# A minibinder against a Clostridium frigidicarnis acetyltransferase

A tryptophan on one of the target's helices is the landmark of this site, with a tyrosine, two isoleucines and a loop leucine extending the nonpolar surface. The target is an acetyltransferase (GNAT) domain-containing protein from Clostridium frigidicarnis, and the sequence shown may be one domain of it. All structures and binding effects described here are computed, not measured.

Target sequence: MVDINFNVNDFRVKSVDLNNISNVNKWLHQNKFEVNDLWSSFISYYITDGEIFLAIERLDGSIVGILRGTIEDEKKIFITCYILEENCSNDNIKHDIFECLIDYINESGISEIFIGISDDDFISRQFWKDKGFTQLRRIKSYFSFENTSRDLLILTK

Starting design, a 63-residue minibinder: NYNLKISDYGVSPENLEALKKLFLQLVVESKEVKGIDADLHKAIKDLIYEVGYAIKDQMEKQQ

The binder meets the target with two helices. On helix 1, Lys20, Phe23, Leu24 and Val27 together cover target Leu18, Ile43 and Tyr46. On helix 2, Lys45, Ile48 and Tyr49 gather around target Ile47, while Tyr53, Ile55, Lys56 and Met59 lie against target Trp39. In the connecting loop, binder Lys34 forms a salt bridge with target Asp49. Each design is made from the best design so far and compared with it.

## The two helices and target Leu18

A38P ranks about level with the starting design and is not kept. Neither alanine nor proline holds a steady target contact from this helix 2 position.

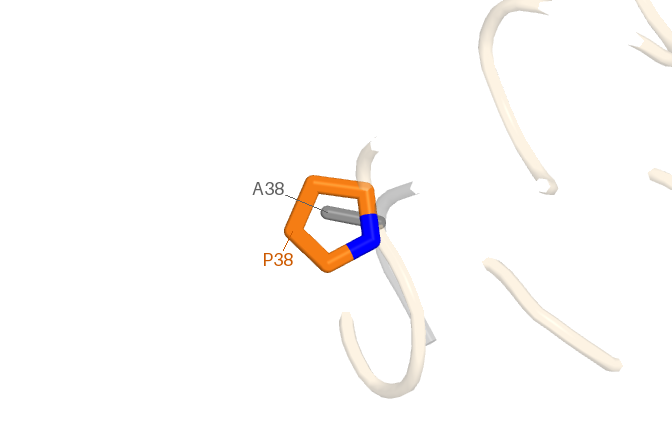
A38P, with no target residue near enough to draw; close-ups show the old side chain in gray, the new one in orange and target residues in blue. Throughout, dashed lines are the polar contacts of just the one model drawn; the text follows the consensus of the predictions, so the two can differ.

F23L/L24F is predicted to bind more weakly. Binder Phe23 spans target Leu18, Ile43 and Tyr46, whereas the smaller Leu23 misses Ile43. Next door, the new Phe24 keeps the leucine's contact with target Tyr46 but not with Leu18. The ring may be more useful at position 23, although the swap does not separate the two edits.

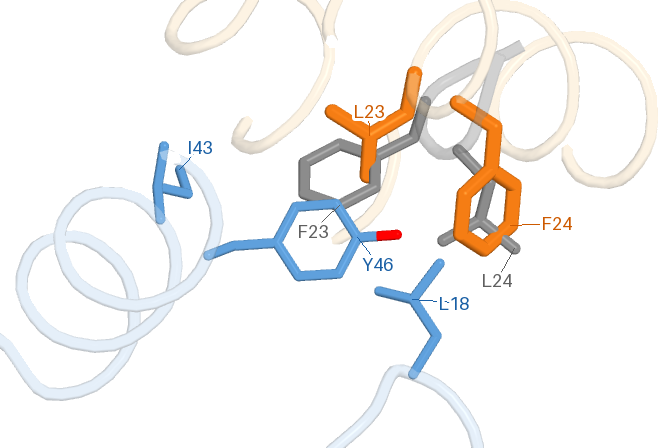
F23L/L24F beside target Leu18, Ile43 and Tyr46.

With K20I, the modelled interface deteriorates sharply. Binder Lys20 rests against target Leu18, but the edited binder cannot be placed reliably. Lysine's long, flexible carbon chain may supply packing that a shorter, β-branched isoleucine cannot.

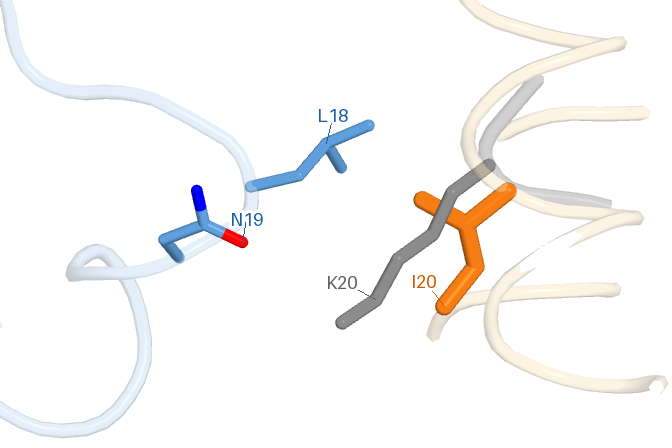
K20I laid onto the earlier design's pose, near target Leu18 and Asn19.

F23T/G52F scores below the starting design. Binder Thr23 only grazes target Tyr46. Where Gly52 just brushes target Trp39 and Ile43, Phe52 reaches Leu18, Phe42 and Ile43. However, binder Leu24 loses target Leu18 and Tyr46, and binder Lys45 loses Ile47, so the added ring apparently fails to make up for the lost packing.

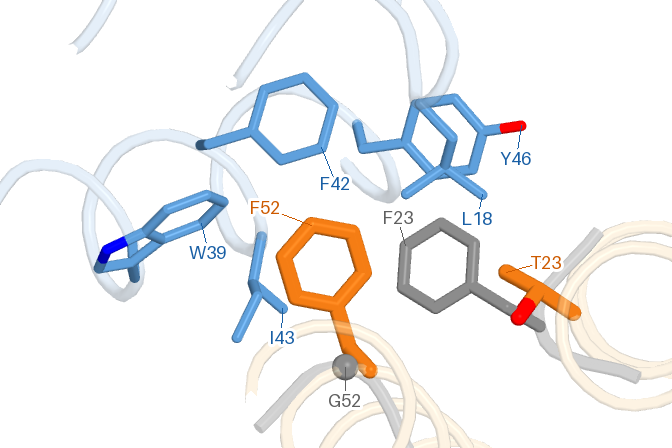
F23T/G52F among target Leu18, Trp39, Phe42, Ile43 and Tyr46.

F23Y/Y53N ranks far worse and yields no trustworthy pose. Binder Tyr53 lies against target Trp39, Ser40 and Ile43, and hydrogen-bonds to Asp37 and the Ser40 backbone. Asparagine is probably too short to do the same, and the hydroxyl added at binder position 23 may also sit poorly among nonpolar neighbours.

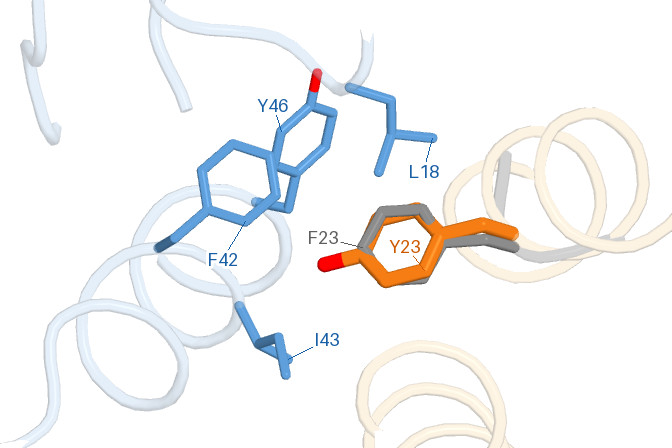
F23Y laid onto the earlier design's pose, with target Leu18, Phe42, Ile43 and Tyr46.

## Along target Ile43, Tyr46 and Ile47

With S30Y, the modelled interface improves. Binder Ser30 has no lasting target contact, while Tyr30 reaches target Ile47. The larger ring plausibly extends helix 1's cover of this nonpolar surface. This becomes the best design so far, and S30Y is carried forward.

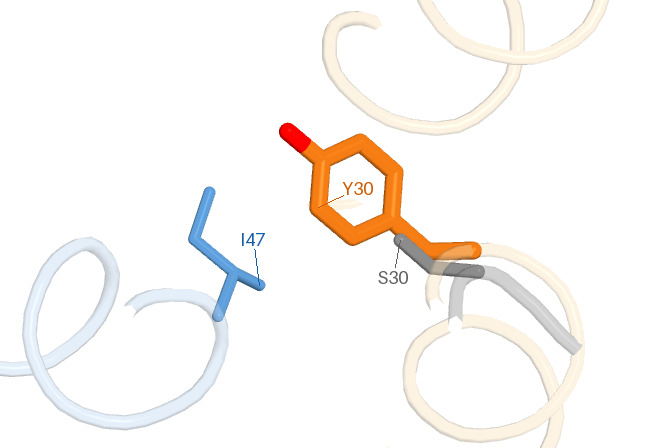
S30Y next to target Ile47.

Y49L/M59A is expected to hurt. Binder Leu49 keeps the tyrosine's contact with target Ile43, but Ala59 gives up the methionine's packing against Trp39 and only skims Ser22. Binder Tyr53 also loses its hydrogen bond to the target Ser40 backbone. Either edit could be responsible.

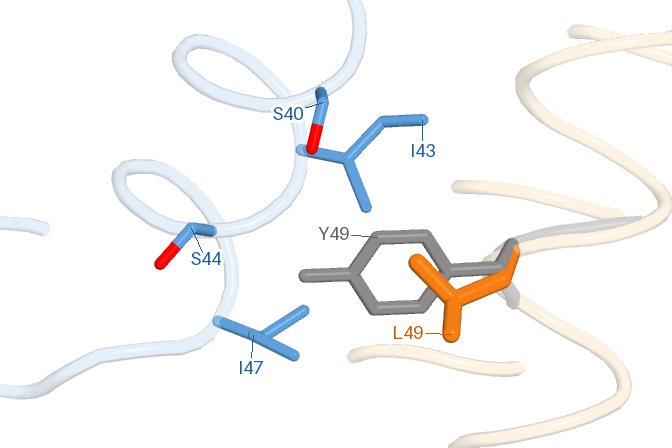
Y49L facing target Ser40, Ile43, Ser44 and Ile47.

F23Y/Y53H is predicted to bind much more weakly. Binder Tyr23 retains target Ile43 and Tyr46 but loses Leu18. Binder His53 makes only glancing contact with target Ser40 and Ile43, lacking the tyrosine's hydrogen bonds and Trp39 packing. More contact is lost at position 53, though both edits may contribute.

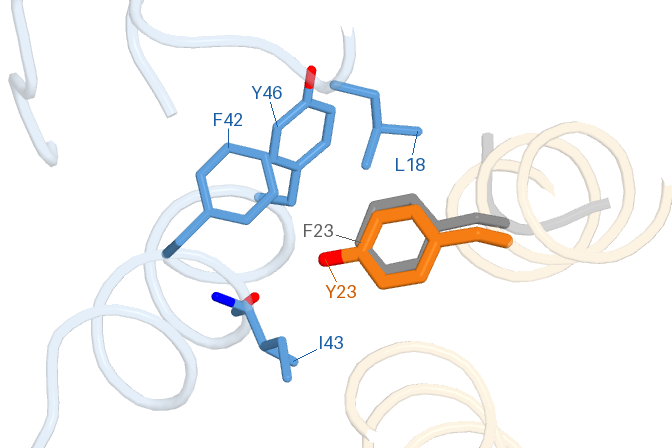
F23Y with target Leu18, Phe42, Ile43 and Tyr46.

L24I/I55Q scores far below the best design so far, and its placement is uncertain. Before the edits, binder Leu24 touches target Leu18 and Tyr46, and binder Ile55 bridges Leu18 and Trp39. A polar amide between those greasy side chains is a plausible cost, as is β-branching within helix 1.

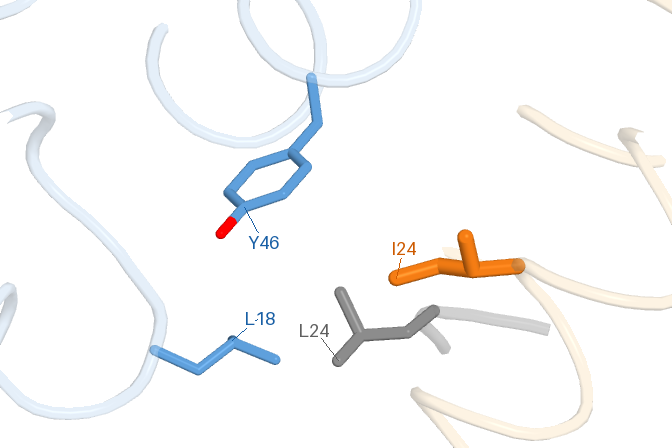
L24I laid onto the earlier design's pose, beside target Leu18 and Tyr46.

V27I/K56A ranks worse. Binder position 27 still meets target Tyr46, and position 56 still meets Trp39, so the direct contacts explain little. Binder Tyr53 does lose its hydrogen bond to the target Ser40 backbone, which may reflect a small shift of helix 2.

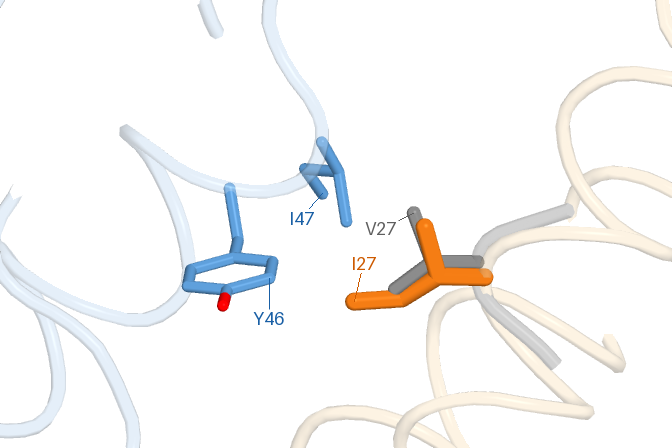
V27I near target Tyr46 and Ile47.

## Around target Trp39 and across both binder helices

L24W/I55M leaves the ranking essentially unchanged and is not carried forward. Binder Trp24 keeps target Tyr46 but drops Leu18, while Met55 keeps Leu18 but drops Trp39. Elsewhere, binder Tyr49 gains target Ser40, binder Phe23 loses Leu18, and the Lys34 salt bridge disappears. These large nonpolar replacements seem tolerable together, despite the rearranged contacts.

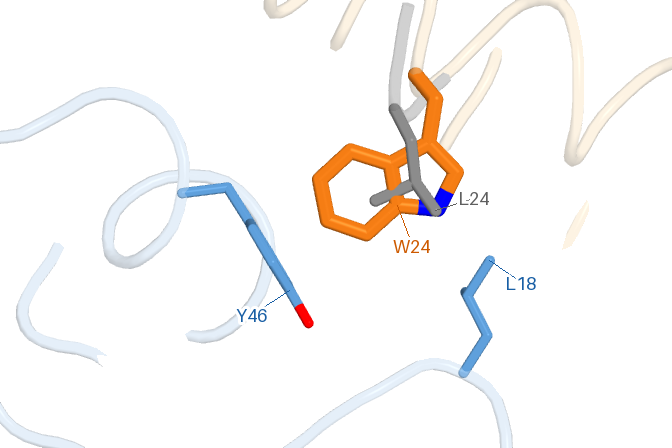
L24W with target Leu18 and Tyr46.

I55N is expected to hurt badly. Binder Ile55 packs against target Leu18 and Trp39, and with asparagine there the binder has no dependable pose. This single edit suggests that the position needs a nonpolar side chain, since a buried amide gives up water and would find few hydrogen-bond partners here.

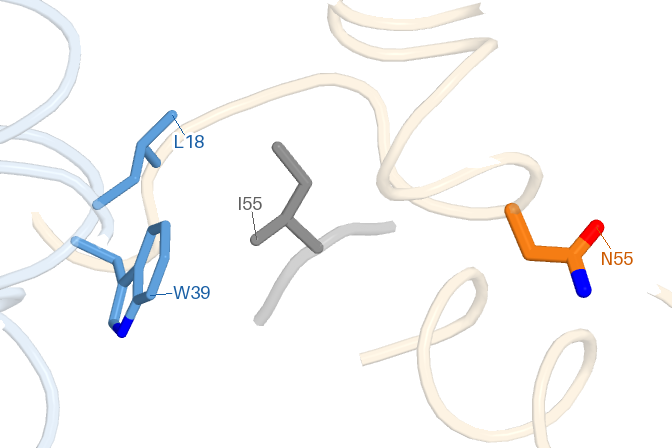
I55N laid onto the earlier design's pose, with target Leu18 and Trp39.

The Y49M design is predicted to bind more weakly. Binder Met49 keeps the tyrosine's contact with target Ile43 and adds Ser40, but binder Tyr53 stops packing against Ser40. As the design with leucine here also falls behind, the flat ring may support the neighbouring packing better than an aliphatic chain does.

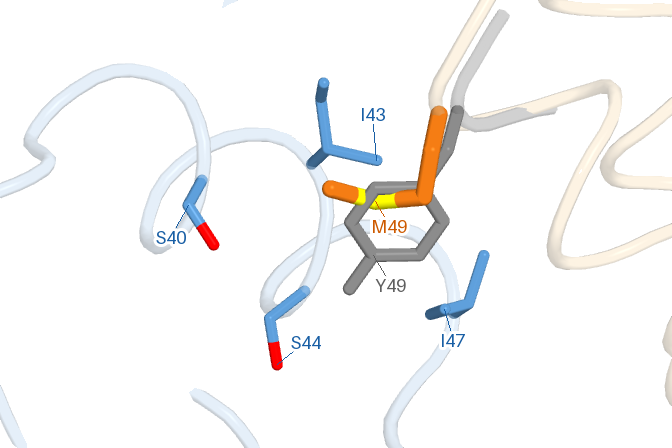
Y49M opposite target Ser40, Ile43, Ser44 and Ile47.

K21A/A38P scores above the best design so far. Neither binder position touches the target steadily, before or after, so contacts do not explain the gain. Alanine may stabilize helix 1, and A38P alone makes little difference in the starting design, but K21A is not tested by itself. Both edits are carried forward alongside S30Y.

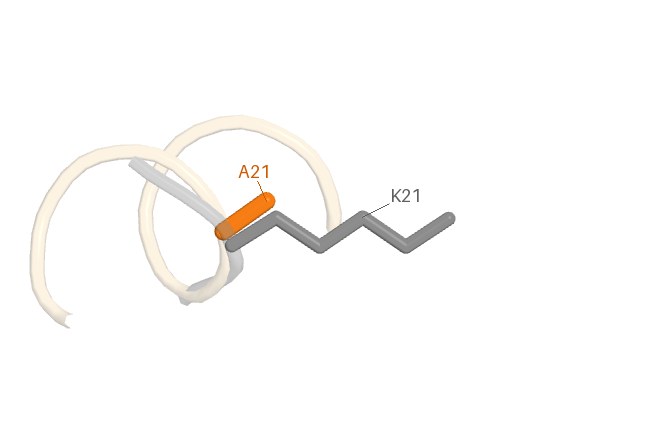
K21A, with no target residue close enough to be drawn.

With Y53H/K56I, the modelled interface deteriorates. Binder His53 loses the tyrosine's hydrogen bonds and packing, and merely brushes target Ile43. Binder Ile56 meets target Trp39 as the lysine does, but Ile55 and Met59 no longer reach it. This end of helix 2 seems to have loosened around the tryptophan.

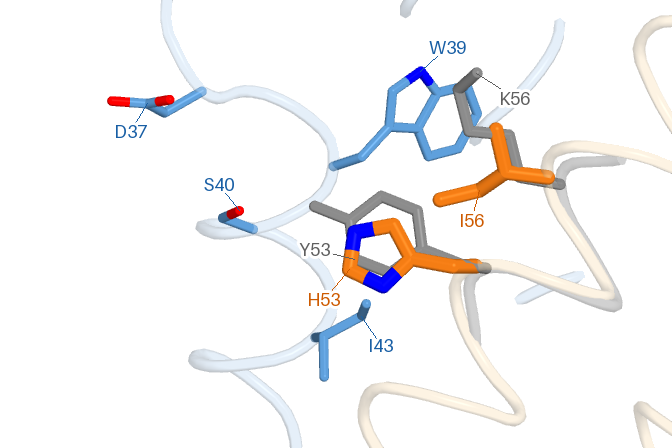
Y53H/K56I among target Asp37, Trp39, Ser40 and Ile43.

I55P ranks far worse, and no reliable pose emerges. The edit removes the binder isoleucine that bridges target Leu18 and Trp39. Proline also lacks the backbone NH needed for helical hydrogen bonding, so it probably distorts this stretch of helix 2.

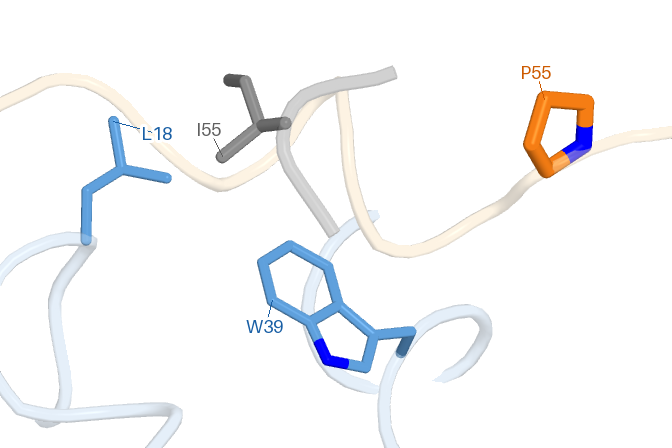
I55P laid onto the earlier design's pose, near target Leu18 and Trp39.

Y30D/G52L is predicted to bind far more weakly and cannot be placed with confidence. Binder Asp30 puts a charge where the tyrosine covers target Ile47, while Leu52 adds bulk where glycine sits close to target Trp39 and Ile43. Either change could disrupt the fit.

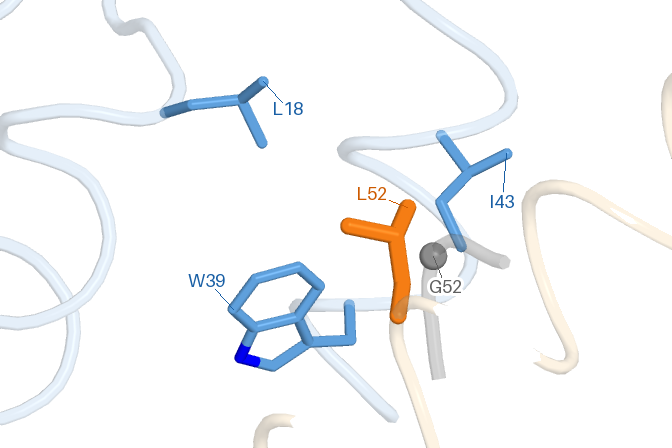
G52L laid onto the earlier design's pose, with target Leu18, Trp39 and Ile43.

## The whole interface

The best design overall is K21A/S30Y/A38P. It ranks far better than the starting design, and its interface is predicted with confidence.

Final sequence: NYNLKISDYGVSPENLEALKALFLQLVVEYKEVKGIDPDLHKAIKDLIYEVGYAIKDQMEKQQ

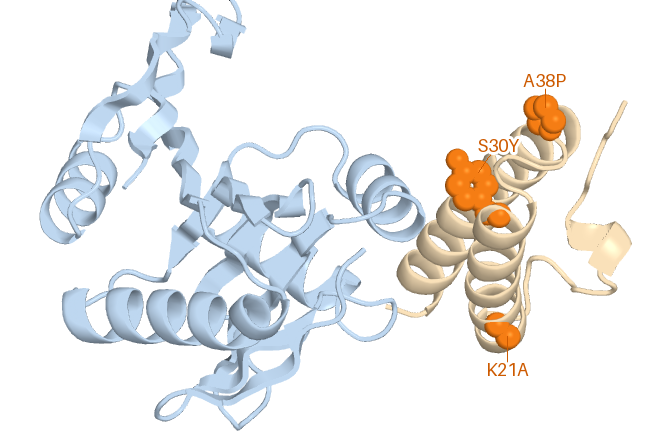
The final complex, with the target in pale blue, the binder in pale orange and side chains that differ from the start as orange spheres.

The predictions favor broad nonpolar cover of target Leu18, Trp39, Ile43, Tyr46 and Ile47. On binder helix 1, that means the long side chain of Lys20, phenylalanine at 23, nonpolar residues at 24 and 27, and a tyrosine at 30 that joins Lys45 and Ile48 around target Ile47. On helix 2, they favor tyrosine at 49, a sizeable nonpolar residue at 55, and Lys56 and Met59 along target Trp39. Binder Tyr53 combines packing with hydrogen bonds to target Asp37 and Ser40. Away from the contacts, Ala21 and Pro38 are favored as a pair, while the Lys34 salt bridge is absent from the final model and appears dispensable.

Single edits argue against isoleucine at binder position 20, methionine at 49, and asparagine or proline at 55. Paired edits, where the cause is less certain, argue against replacing Phe23 or Tyr53, enlarging Gly52, trimming positions 56 or 59 to alanine, or putting an acidic side chain at 30.